Edits to a minibinder against ribosomal protein L25

The target is the 50S ribosomal protein L25 of Staphylococcus aureus.

Target sequence: MASLKSIIRQGKQTRSDLKQLRKSGKVPAVVYGYGTKNVSVKVDEVEFIKVIREVGRNGVIELGVGSKTIKVMVADYQFDPLKNQITHIDFLAINMSEDVLLKYQFN

Starting binder sequence: NSRAAFNMMPVRALMRNLLAEKDNERKADIIELIRDFADNAVQAGPEVKAEVEGYRRMVEKVKREMAQ

This is the structural model for those sequences.
């Protein structure tokens, strides 16, 4: 299990806002699922890749969201092959019961 | 080969970040990550070797510039 920090994105964000965010090396993401309302965040692209190296595509991540830490998995992420850029991440918040962990470890 | 592709996407993203990075300590961290994913990609599918060798040459150029 590896940790990843995020910054909450508040307010309505235009295409131009998201383009600038990516230009600064961040990736827009959403967190949804168990125990969370949909929360828009941004994460550092290199740090996200570092976490994927540590735990793999299907590993559990401790995502920092504001003052909380939420246990998540990467449900999906998108890549732009022309810009060589991760463009969006879906984080799925999970229940950390042993039964849930065992089920996902066998996928 | 999906395993080779899985590892090549991070390599491409990390190369873009490396070329834009100004801090030598952060460059060194990115270089290590590139090496890890690139080695895995070549091992999974040798068809990416030419692309990886191109990136390795670019990384060596960055390393030389860091030493100046």

All structures and binding changes here are computational predictions, not experimental observations.

The first mutant carries the binder edits Ser2Pro, Asn17His, Asp29Glu and Met58Gln, and their predicted effect is to improve binding over the starting design. His17 keeps the asparagine's hydrogen bond to target Glu45 and its contact with target Val46, and now also rests against Glu45. The longer Glu29 reaches target Lys50 and forms a salt bridge. Binder positions 2 and 58 make no lasting target contact, so His17 and Glu29 are the likelier contributors, though neither is tested alone. This mutant becomes the reference, the best design so far, on which further edits are made.

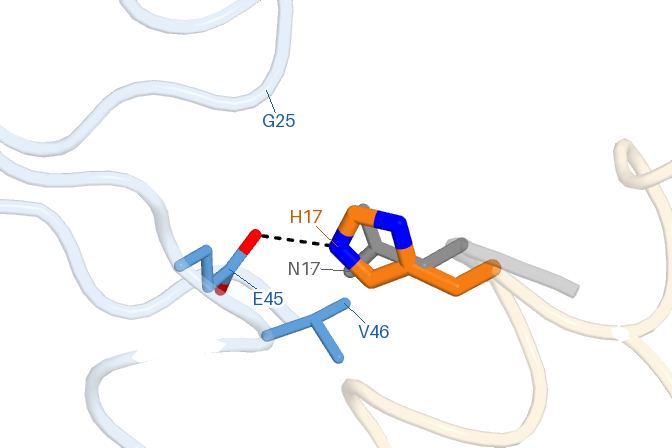
Asn17His beside target Gly25, Glu45 and Val46, with the old side chain in gray, the new one in orange and target residues in blue. Dashes in these pictures mark polar contacts in a single prediction; the text follows the consensus of the predictions, so the two can differ.

Once Phe6Leu, Arg12Tyr, Ala13Val and Leu14Ala are introduced, the modelled interaction stays about as strong. Val13 gains contact with target Glu45, Ile49 and Ile86, and Tyr12 keeps the arginine's partners. However, Ala14 largely withdraws from target Val46 and Ile49, and Leu6 loses target Ile52 and Tyr77. Gains and losses in packing may cancel. The reference stays.

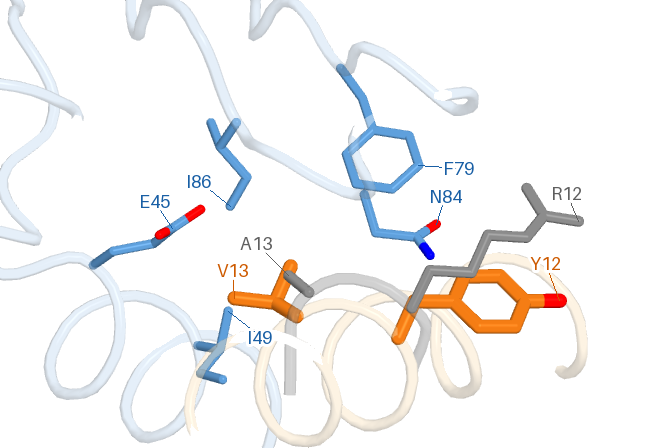
Ala13Val and Arg12Tyr with target Glu45, Ile49, Phe79, Asn84 and Ile86.

With Phe6Leu alone, the binder is expected to associate about as readily as the reference. The phenylalanine ring lies against target Ile52, Arg57 and Tyr77, while leucine finds no steady partner, which suggests that these contacts add little. The edit is not kept.

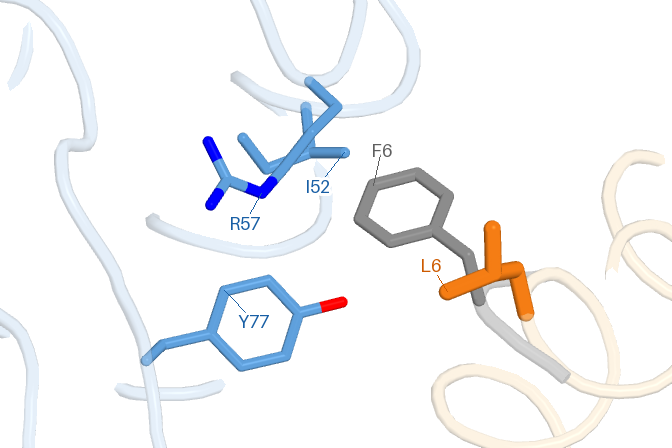
Phe6Leu with target Ile52, Arg57 and Tyr77.

Against the reference, Arg16Met roughly ties on predicted affinity. Arginine forms a salt bridge with target Glu45, hydrogen-bonds to the target backbone at Lys83 and Asn84, and touches Gln85. Methionine only leans on target Asn84. The polar bonds may barely repay the cost of stripping water from charged groups. Arg16 stays.

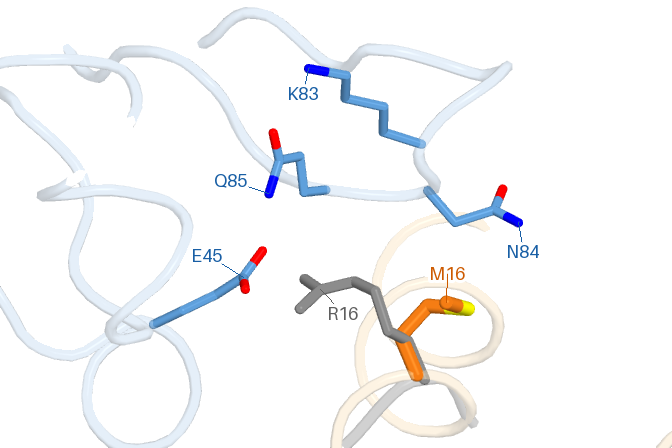
Arg16Met with target Glu45, Lys83, Asn84 and Gln85.

What Asn1Ser and Ala13Val together do to computed binding is improve it. Ala13 only grazes the target, whereas the branched valine meets target Glu45, Ile49 and Phe79, and binder Met9 picks up target Ile86. Binder position 1 has no steady contact before or after, so better filling of a partly hydrophobic gap by Val13 is the likely cause. Both edits enter the reference.

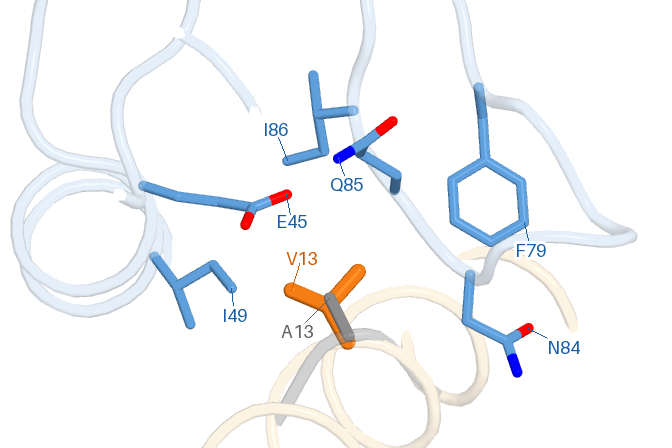
Ala13Val with target Glu45, Ile49, Phe79, Asn84, Gln85 and Ile86.

Once Leu33His is introduced, the predicted interaction weakens sharply. Both side chains sit against target Lys50 from the binder's second helix, although nearby binder Glu29 stops packing on that lysine. So small a change in contacts hardly explains the loss. A rigid, polar ring may simply suit the lysine's hydrocarbon stem less well than leucine does. Leu33 is retained.

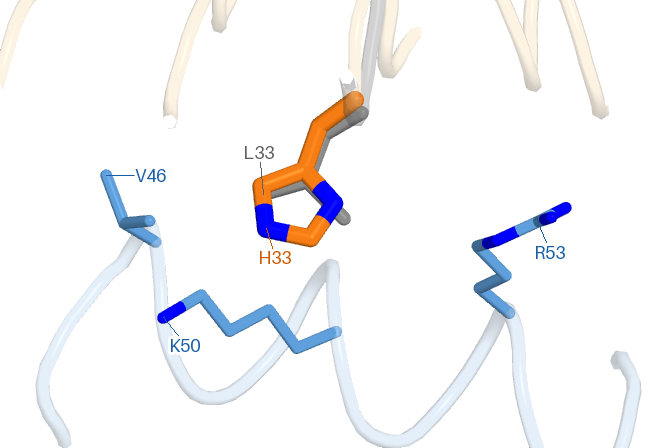
Leu33His with target Val46, Lys50 and Arg53.

The Glu25Thr mutant is modelled as binding about as readily as the reference. Neither side chain engages the target from this position in the second helix, consistent with the lack of effect. The reference is unchanged.

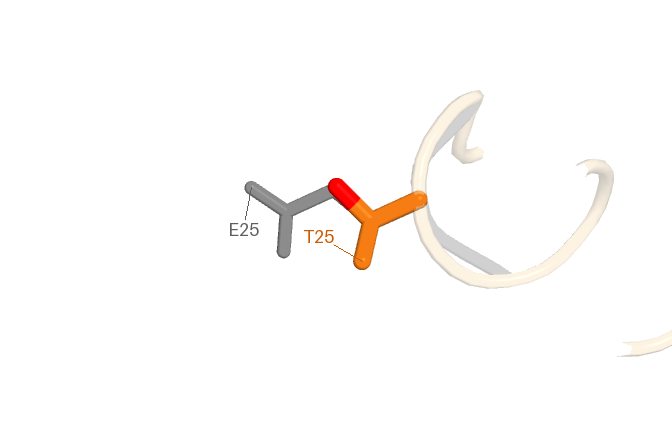
Glu25Thr, with no target residue close enough to be drawn.

Pro10Leu wins against the reference on predicted affinity. Proline only brushes target Ile49, while leucine settles against it, and binder Phe6 and Phe37 gain contacts with target Tyr77 and Ile52, respectively. Added hydrophobic burial probably helps. Replacing proline also restores a backbone amide hydrogen, which may steady the first helix. This mutant is the new reference.

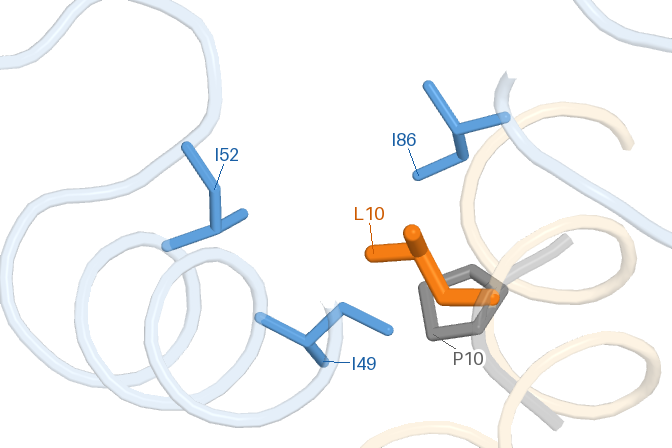
Pro10Leu with target Ile49, Ile52 and Ile86.

The joint effect of Met9Phe, Arg16Asn, His17Tyr and Phe37Gln is to reduce predicted binding greatly. Phe9 loses target Tyr77, Asn16 gives up the salt bridge to target Glu45, and polar Gln37 scarcely reaches the surface that phenylalanine covers at target Ile49, Ile52 and Arg53. Tyr17 preserves the hydrogen bond to target Glu45. Lost hydrophobic cover is a plausible cause, but no single edit can be blamed. None is kept.

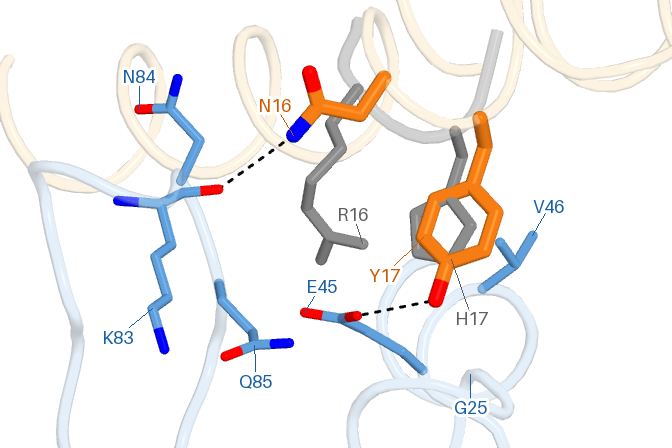
Arg16Asn and His17Tyr with target Glu45, Val46, Lys83, Asn84 and Gln85.

Once His17Tyr, Leu33Met, Asp36Leu and Phe37Met are in place, the modelled interaction weakens. Leu36 trades a salt bridge with target Arg53 for simple packing, Met37 loses target Ile49 and Ile52, and Met33 shifts from target Arg53 toward Val46. Tyr17 again bonds to target Glu45, so the changes in the second helix seem the likelier cause. The reference stands.

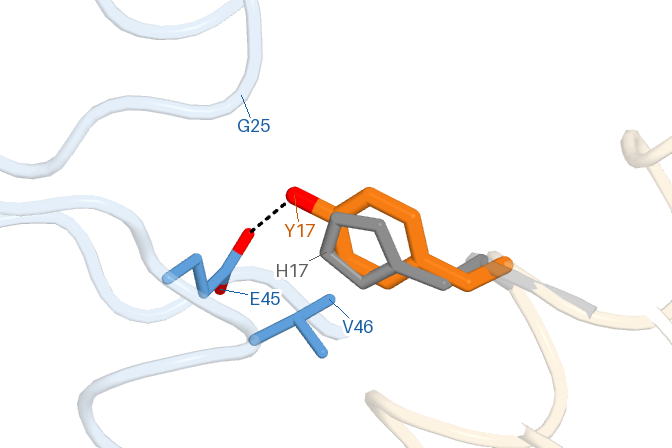
His17Tyr with target Gly25, Glu45 and Val46.

A mutant with Leu10Phe, Leu14Asn, Leu33Ala and Asp36Val is predicted to associate far less readily than the reference. Phe10 spreads across target Phe48, Ile49, Ile52 and Ile86. Meanwhile Asn14 nearly lets go of target Ile49, Ala33 no longer reaches target Lys50, and Val36 cannot pair with the charge of target Arg53. These losses may outweigh anything the larger ring offers, and the edits are dropped.

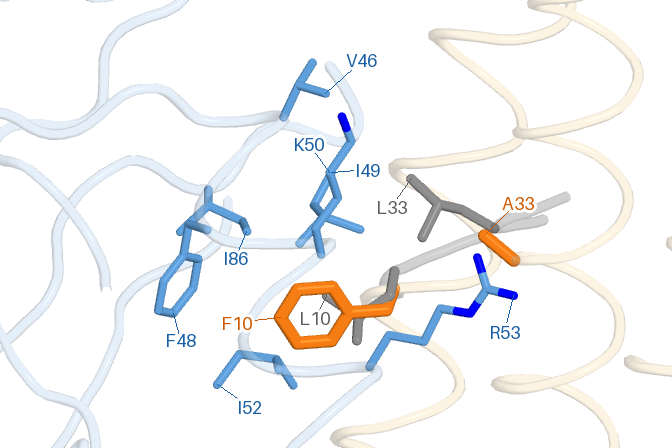
Leu10Phe and Leu33Ala with target Val46, Phe48, Ile49, Lys50, Ile52, Arg53 and Ile86.

Met9Phe with Leu14Met loses to the reference on computed affinity. Phe9 exchanges target Tyr77 for Asn84 and Ile86, and Met14 adds target Val46. Elsewhere, binder Val13 loses target Phe79 and binder Phe37 loses target Ile52. The new side chains may disturb their neighbors' fit, though their effects cannot be separated. Neither is carried forward.

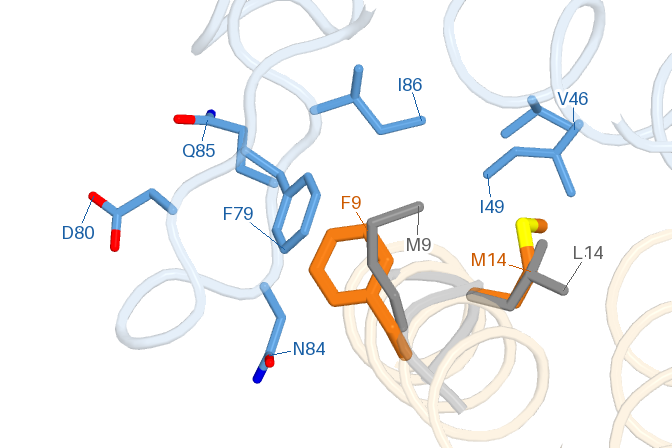
Met9Phe and Leu14Met with target Val46, Ile49, Phe79, Asn84 and Ile86.

What Phe37Ile does to predicted binding is essentially nothing. Isoleucine keeps target Arg53 but loses Ile49 and Ile52, while binder Leu14 gains target Val46. An aromatic ring thus appears dispensable here. The reference keeps Phe37.

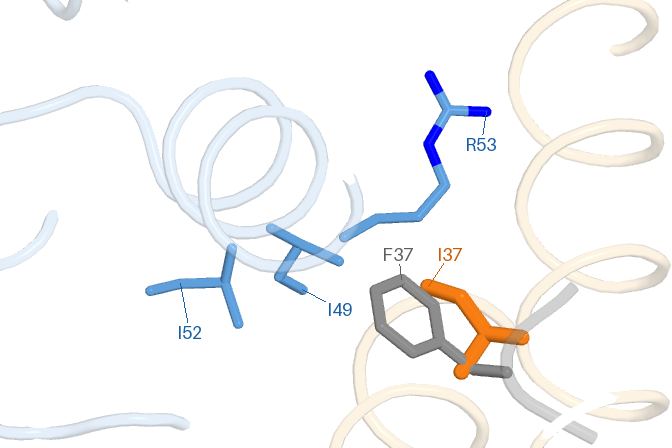
Phe37Ile with target Ile49, Ile52 and Arg53.

Once Met9Trp, Arg12Gln, Val13Leu and Phe37Trp are introduced, the computed interaction becomes much weaker. Trp9 leaves target Tyr77 for Pro81, Gln12 loses the hydrogen bonds to target Asn84 and the Pro81 backbone, and Leu13 moves off target Phe79 onto Asn84, Gln85 and Ile86. Trp37 keeps the same partners, but binder Phe6 loses target Ile52 and Arg57. The combined bulk may keep the binder from seating well. All are discarded.

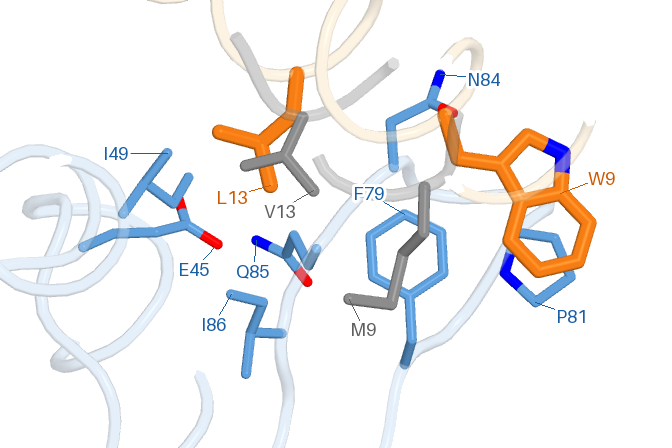
Val13Leu and Met9Trp with target Glu45, Ile49, Phe79, Pro81, Asn84, Gln85 and Ile86.

The Arg12Thr mutant is expected to bind about as readily as the reference. Threonine loses the hydrogen bond to the backbone of target Pro81 but still touches and hydrogen-bonds to target Asn84, which may be enough. Arg12 remains.

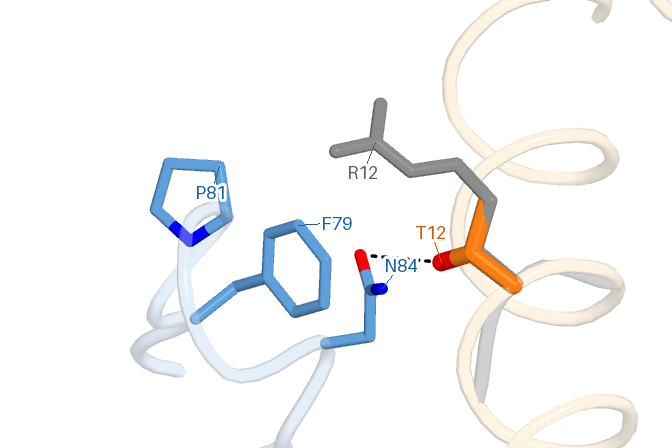
Arg12Thr with target Phe79, Pro81 and Asn84.

Against the reference, Leu14Asn with Phe37Ile loses on predicted affinity. Ile37 again holds only target Arg53. Since that edit is neutral alone, the loss points to Leu14Asn, at least in this pairing. Asn14 still touches target Ile49, but a polar amide is probably a poor partner for that hydrophobic side chain. The pair is not kept.

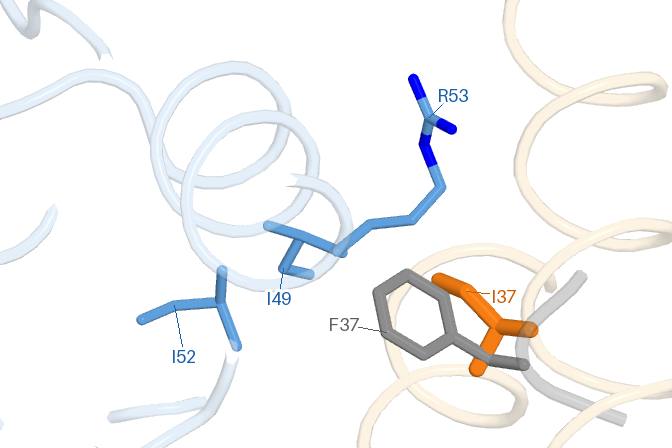
Phe37Ile in the double mutant, with target Ile49, Ile52 and Arg53.

The best design overall is the reference established by Pro10Leu, which also carries Asn1Ser, Ser2Pro, Ala13Val, Asn17His, Asp29Glu and Met58Gln. It is predicted to bind far better than the starting design, and its interface is modelled with confidence.

Final binder sequence: SPRAAFNMMLVRVLMRHLLAEKDNERKAEIIELIRDFADNAVQAGPEVKAEVEGYRRQVEKVKREMAQ

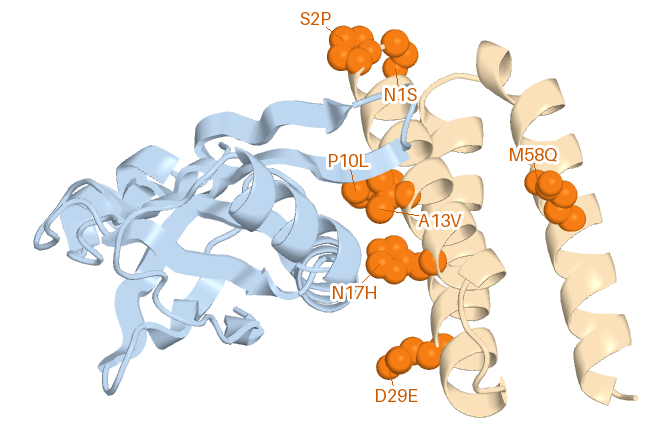
The whole final complex, with the target in pale blue, the binder in pale orange and side chains that differ from the start as orange spheres.

The predictions favor medium-sized hydrophobic side chains around target Ile49 and Phe79, supplied by binder Met9, Leu10, Val13 and Leu14. In the second helix they favor Leu33 against target Lys50 and Arg53, and accept phenylalanine or isoleucine at position 37. The best design adds polar partners, none tested alone: binder His17 for target Glu45, binder Glu29 for target Lys50 and binder Asp36 for target Arg53. Binder positions 6, 12, 16 and 25 tolerate the single edits tried. The clearest thing to avoid is histidine at binder position 33, followed by asparagine at 14. Aromatic residues at 9 and loss of the charge at 36 also accompany weaker predicted binding, although they appear only alongside other edits.